# Reshaping a nanobody against ubiquitin-like protein 5

The nanobody covers a loop-rich surface of ubiquitin-like protein 5, where exposed aromatic side chains lie between lysines and a pair of acidic residues. All structures and outcomes here are model predictions, and experiments might show otherwise.

Target sequence: MIEVVCNDRLGKKVRVKCNTDDTIGDLKKLIAAQTGTHWSKIVLKKWYTIFKDHISLGDYEIHDGMNLELYYQ

Starting nanobody: QVQLVESGGGLVQAGGSLRLSCAASGSIPSDAFLGWYRQAPGKQREVVATSYSEDRTYYADSVKGRFTISRDNDKNTVDLQMNNLKPEDTADYYCRALVFDPRDDDTIYWGQGTQVTVSS

Backbone model:
């Protein structure tokens, strides 16, 4: 169980408890549940990388307390 | 395609130091995530340290303050300096690279591992 902090463009933080075995798609669904947004409209990125839905958080080296950038399309 | 080869493992007394090195066969992009993992007998492989860039890193709590990851993009290497070693650091240590491709899938490469044994 880890906590990931997703920061949107307005400076709002969405804090999500999840597992490293969860995929980026799974994380988007958790965010959608907290924000009322449809998960398919969520884009997650860090630095130069847009994260792909089928890859796990652990495989992307996303660890406890990491900040991700949250965008809505 | 990238091949990763670890070196620097061995037998060391508790309190000692080792430096592990991982050499890549090809150019590693500067945005690739490089890391060191370890696996002790009968346990799952665990992350030890991650280099997201030359100045962005992650360390497992069990190694913070004792281990330092560093990368050299010109030499295509990522090293792990291990200080104040403890018997519980005994494991096979694996180098890992995650290479991003915006037009295709992202790819994970693993090394074959190097054994570290810390005697009490």
């Amino acid at each position: 169980m880890i906590e990931v902090v997703c920061n949107d463009r307005l400076g709002k933080k969405v804090r999500v408890k999840c597992n490293t075995d969860d995929t980026i798609g799974d994380l988007k669904k958790l965010i959608a549940a907290q924000t009322g947004t449809h998960w398919s409209k969520i884009v997650l990125k860090k630095w130069y990388t847009i994260f792909k839905d089928h890859i796990s958080l652990g495989d992307y080296e996303i660890h406890d307390g990491m900040n991700l950038e949250l965008y809505y399309q | 395609q990238v091949q990763l080869v670890e070196s620097g493992g061995g037998l060391v007394q508790a309190g000692g130091s080792l430096r592990l090195s991982c050499a890549a066969s090809g150019s590693i992009p500067s945005d690739a995530f490089l890391g060191w993992y370890r696996q002790a007998p009968g346990k799952q492989r665990e992350v030890v340290a991650t280099s997201y860039s030359e100045d962005r890193t992650y360390y497992a709590d069990s190694v913070k303050g004792r281990f330092t990851i560093s990368r050299d993009n010109d030499k295509n290497t990522v090293d792990l300096q291990m200080n104040n070693l403890k018997p519980e650091d005994t494991a096979d240590y694996y180098c890992r690279a995650l290479v991003f491709d915006p037009r295709d899938d992202d790819t994970i490469y693993w090394g074959q591992g190097t054994q570290v044994t810390v005697s009490s």

Numbering runs sequentially along each chain, without an antibody scheme. At the start, the binder's CDR2 lies against target W47, E61, H63 and M66, while CDR3 reaches from target T49 and K52 to D59 and Y60. Every change is made in the binder, on the best design so far, called the parent.

## Y52D

Y52 in CDR2 rests against target W47, E61 and M66 and hydrogen-bonds to the E61 backbone. There is reason to expect that Y52D makes binding much weaker. The variant cannot be placed reliably on the target. Aspartate probably costs the ring's broad contact while bringing negative charge near E61.

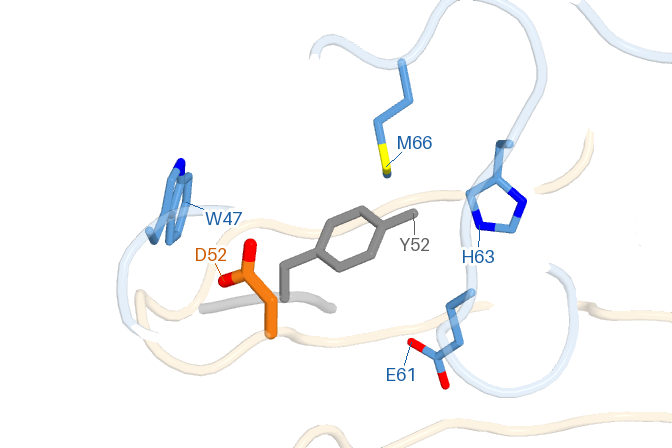
Y52D beside target W47, E61, H63 and M66, with the old side chain gray, the new one orange and target residues blue. Throughout, dashed lines are the polar contacts of just the one model drawn; the text follows the consensus of the predictions, so the two can differ.

## S53P

S53, next along CDR2, has no lasting contact with the target. With S53P installed, the nanobody is predicted to be a far superior binder. Proline meets target W47 and Y48, and Y48 also gains a contact with binder D31 and a hydrogen bond with binder E54. The rigid ring may steady the loop while offering the aromatics a small nonpolar face. This design becomes the parent.

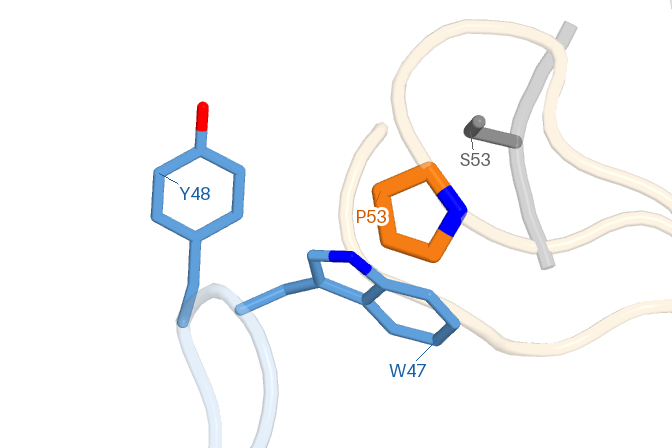
S53P with target W47 and Y48.

## D104Y

D104 in CDR3 forms a backbone hydrogen bond with target K52. Versus the parent, the D104Y variant is predicted to be much the weaker binder. Tyrosine only grazes K52, so its bulk may disturb the loop without finding a useful surface.

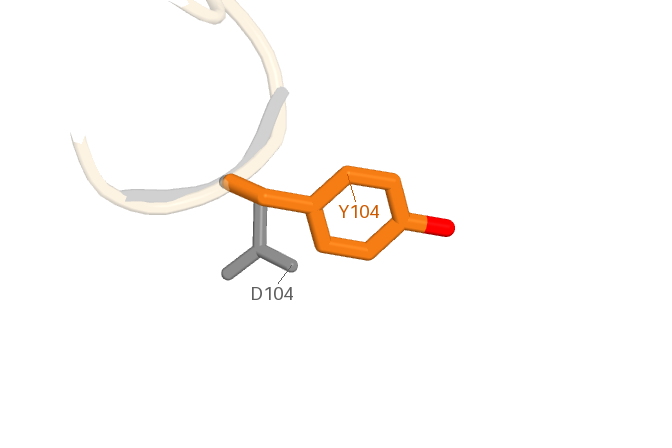
D104Y, with no target residue near enough to draw.

## P53F

The parent's P53 sits against target W47 and Y48. The computed verdict on P53F is sharply reduced binding. No dependable binding arrangement emerges, which suggests that proline's compact shape or backbone restraint matters more than nonpolar area.

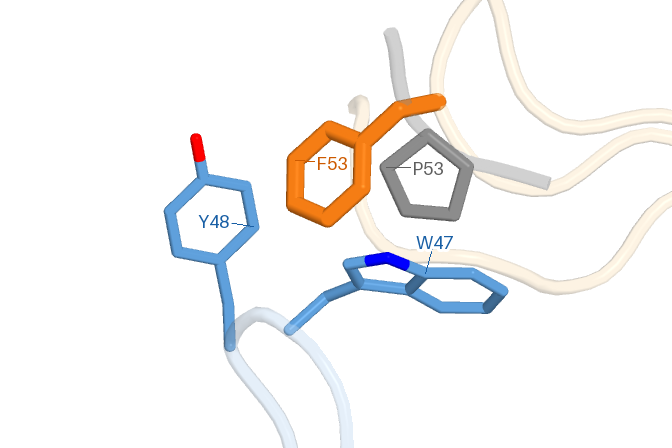
P53F laid onto the parent's pose, with target W47 and Y48.

## Y52I, R96V and I108A

Y52 contacts target W47, E61 and M66. In CDR3, R96 forms salt bridges with target D59 and E61, and I108 leans on D59. Under Y52I, R96V and I108A, predicted affinity moves steeply downward. The complex becomes uncertain. A ring, a complementary charge and a nonpolar contact go at once, so the loss cannot be assigned to one change.

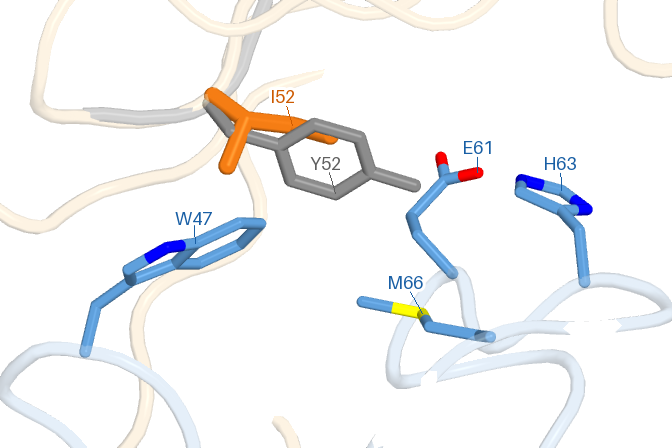
Y52I laid onto the parent's pose, with target W47, E61, H63 and M66.

## E54D, D104S and D106W

E54 hydrogen-bonds to target Y48, and D104 to target K52 through the backbone. D106 in CDR3 touches target I55, forms a salt bridge with K52 and hydrogen-bonds to Y60. The binder bearing E54D, D104S and D106W is expected to engage the target more tightly than the parent does.

W106 gives up the salt bridge but spreads across target T49, K52, I55 and Y60, still hydrogen-bonding to Y60. D54 lies against target W47 and Y48, while S104 has no persistent contact. Elsewhere, binder F33 shifts from target E61 to T49, binder D31 leaves Y48, and binder R56 comes near the like-charged target K46. Tryptophan's broad face plausibly helps, though this design cannot separate the three changes. All are carried forward.

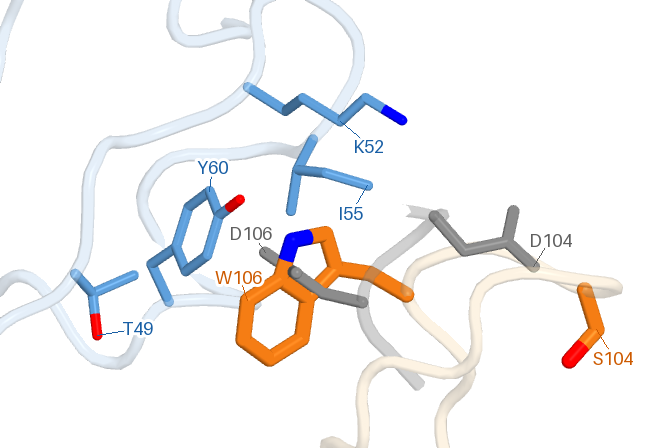
D106W and D104S with target T49, K52, I55 and Y60.

## Y52M

In the new parent, Y52 touches target W47 and E61 and keeps its hydrogen bond to the E61 backbone. There is reason to expect that Y52M weakens binding greatly. The model finds no convincing fit, perhaps because flexible methionine supplies neither a flat ring nor a hydroxyl.

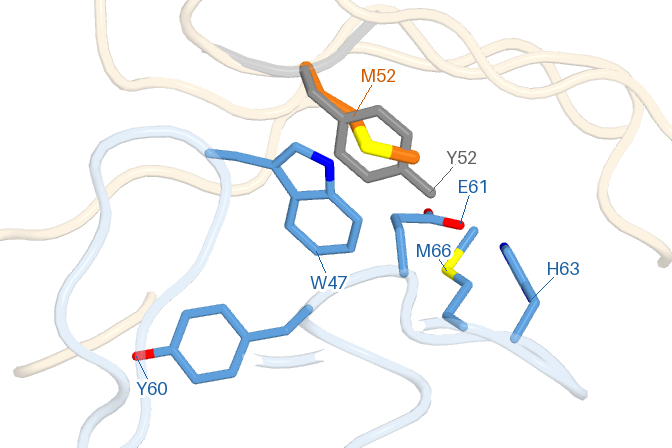
Y52M laid onto the parent's pose, with target W47, Y60, E61, H63 and M66.

## W106D

W106 covers target T49, K52, I55 and Y60. With W106D restoring the original residue, the nanobody is predicted to be a far inferior binder. Its position on the target is unresolved. Aspartate served in earlier parents, but alongside D54 and S104 the interface appears to depend on tryptophan.

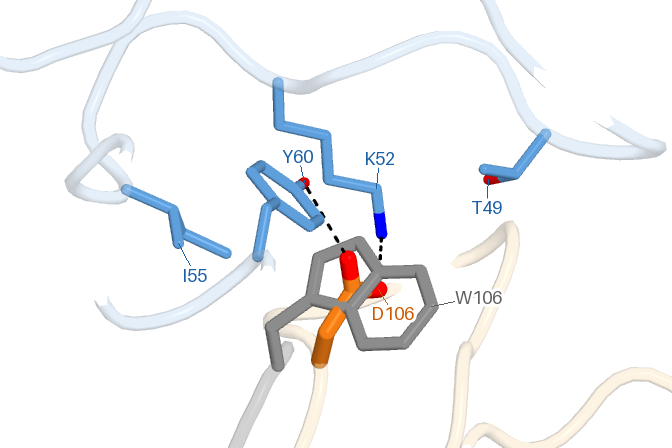
W106D with target T49, K52, I55 and Y60.

## D54I

D54 in CDR2 lies against target W47 and Y48. Versus the parent, the D54I variant is modelled as a much weaker binder. It has no trustworthy placement. Despite the aromatic neighbors, this loop position may prefer a polar or acidic side chain.

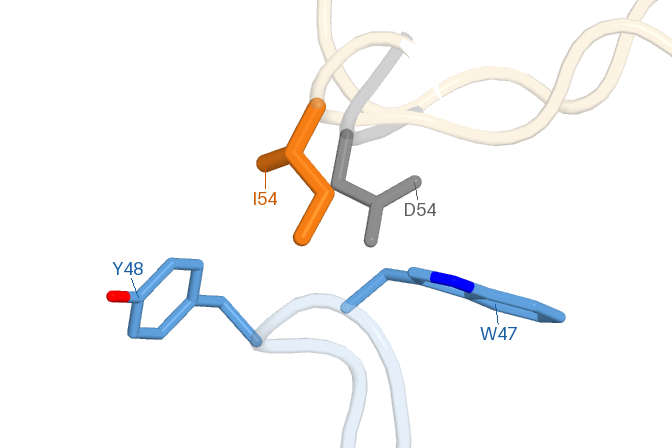
D54I with target W47 and Y48.

## D54M

Methionine now replaces the same aspartate beside target W47 and Y48. The predicted verdict on D54M is greatly reduced binding. M54 reaches Y48 but not W47, and binder Y52 replaces binder Y58 against target M66. Binder R56 is no longer close to target K46, yet that does not rescue the design. Both nonpolar replacements suggest that the acid is useful, possibly for shaping the loop.

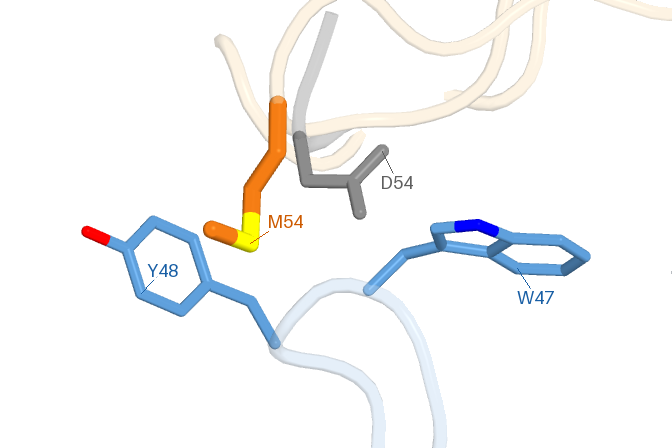
D54M with target W47 and Y48.

## L34M, D101S and W106D

L34 in CDR1 and D101 in CDR3 make no sustained target contact in the parent, whereas W106 spans target T49, K52, I55 and Y60. Under L34M, D101S and W106D, computed affinity falls a long way. No clear complex forms in the model. W106D alone has a similar effect, so little can be learned about the other two.

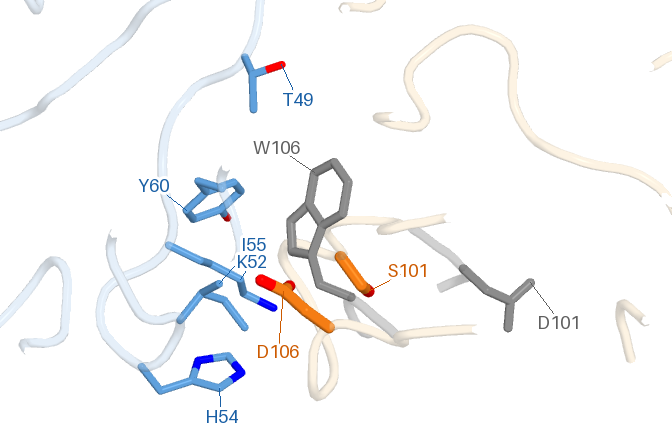
W106D and D101S laid onto the parent's pose, with target T49, K52, H54, I55 and Y60.

## Y52V, Y58M and W106D

These changes replace three aromatics: Y52 against target W47 and E61, Y58 in CDR2 against target H63 and M66, and W106 over the patch around target I55. The binder bearing Y52V, Y58M and W106D is predicted to hold the target far less tightly than the parent does. Its placement is unreliable, and again W106D could suffice to explain the loss.

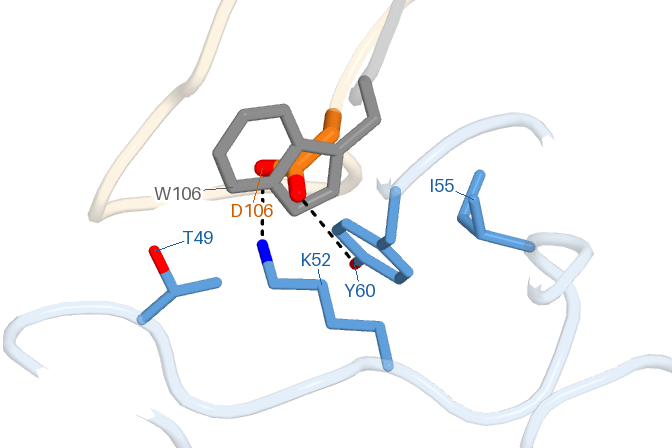
W106D with target T49, K52, I55 and Y60.

## F33Y

F33 in CDR1 nestles among target W47, T49 and Y60. There is reason to expect that F33Y makes binding much weaker. The variant finds no well-defined fit. Only a hydroxyl is added, so the site may lack room or a hydrogen-bonding partner for it.

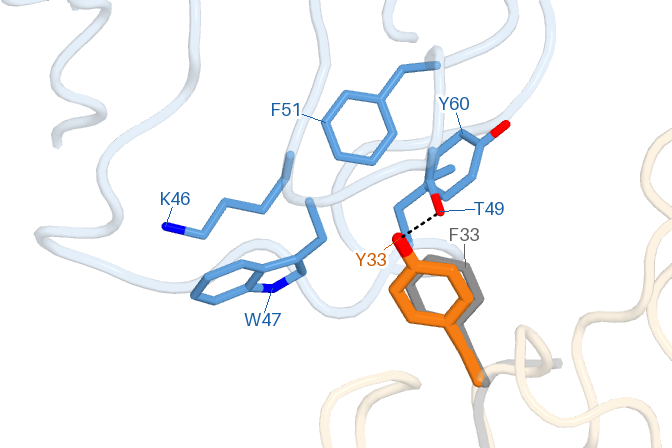
F33Y with target K46, W47, T49, F51 and Y60.

## Y52L

Leucine takes the place of Y52, which touches target W47 and bonds to the E61 backbone. With Y52L installed, the nanobody is expected to prove a markedly inferior binder. The binding geometry is uncertain. As with methionine, nonpolar character alone seems insufficient.

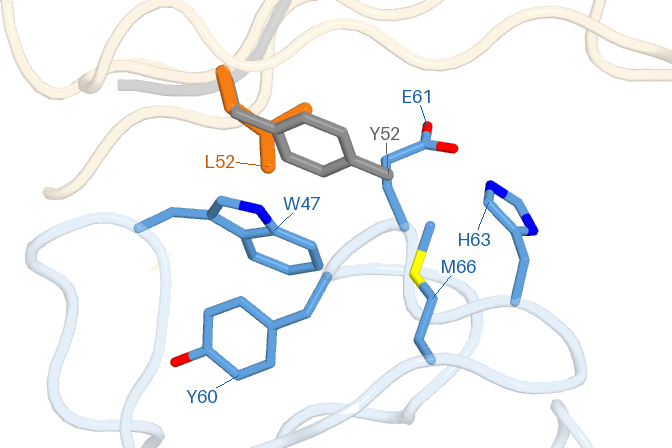
Y52L laid onto the parent's pose, with target W47, Y60, E61, H63 and M66.

## D31N

D31 in CDR1 has no regular target contact in this parent. Versus the parent, the D31N variant is predicted to be much the stronger binder. Asparagine makes no lasting contact either, though framework Y37 regains a close contact with target E61. The contacts do not explain so large a gain, and removing the charge may act indirectly. This design becomes the parent.

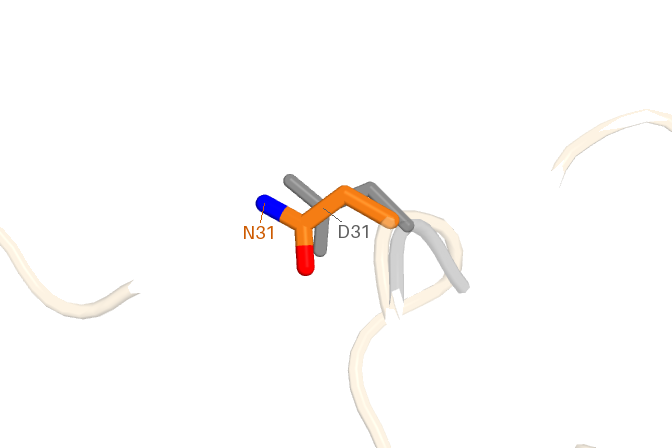
D31N, with no target residue near enough to draw.

## Y52W

Y52 now contacts target W47, E61 and M66, with its hydrogen bond to the E61 backbone intact. The modelled verdict on Y52W is severely reduced binding. Even this aromatic replacement yields no credible fit. Taken together, the variants suggest that the site needs tyrosine's particular size and hydroxyl.

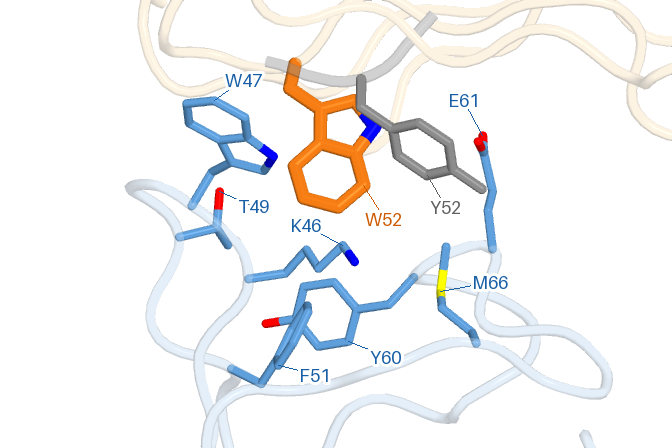
Y52W with target K46, W47, T49, F51, Y60, E61 and M66.

## Y58T

Binder Y58 lies across target H63 and M66. Under Y58T, predicted affinity drops steeply. The model cannot settle on a complex. Threonine keeps a hydroxyl but is probably too short to cover these two residues.

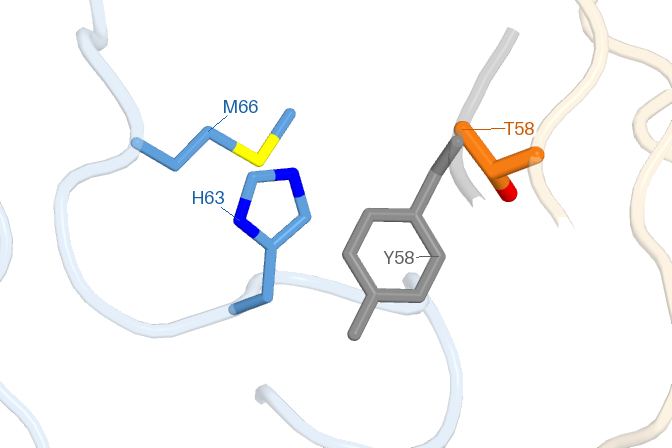
Y58T with target H63 and M66.

## What the target wants

The best design carries D31N, S53P, E54D, D104S and D106W. It is predicted to bind far better than the starting nanobody, with a confidently modelled interface.

Final nanobody: QVQLVESGGGLVQAGGSLRLSCAASGSIPSNAFLGWYRQAPGKQREVVATSYPDDRTYYADSVKGRFTISRDNDKNTVDLQMNNLKPEDTADYYCRALVFDPRSDWTIYWGQGTQVTVSS

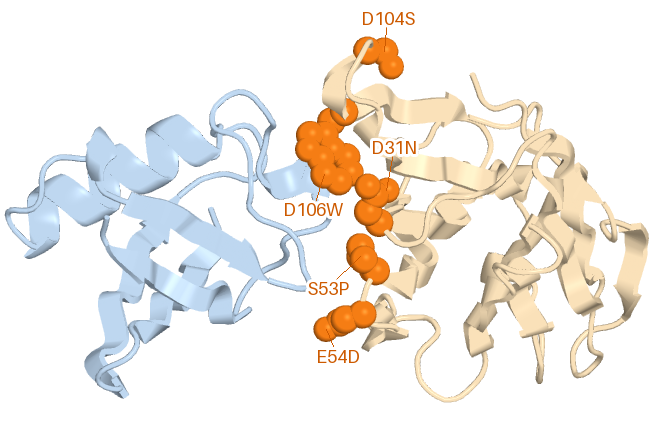
The final complex, with the target pale blue, the binder pale orange and side chains that differ from the start as orange spheres.

The predictions favor closely fitted binder rings: F33 among target W47, T49 and Y60; Y52 against target W47, E61 and M66; Y58 over target H63 and M66; and W106 across target T49, K52, I55 and Y60. Near target W47 and Y48, they favor proline at binder position 53 and an acid at 54. Position 31 does better with neutral asparagine, for unclear reasons.

Polar partners complete the modelled interface, although none is tested alone. Binder R96 pairs with target D59 and E61, binder Y37 and T50 hydrogen-bond to E61, and binder D105 meets target K52 and H54.

The predictions argue against replacing Y52, shrinking Y58 or W106, adding a hydroxyl to F33, placing bulky aromatics at 53 or 104, or making 54 nonpolar. On this surface, the fit of each side chain appears to count for more than added hydrophobic bulk.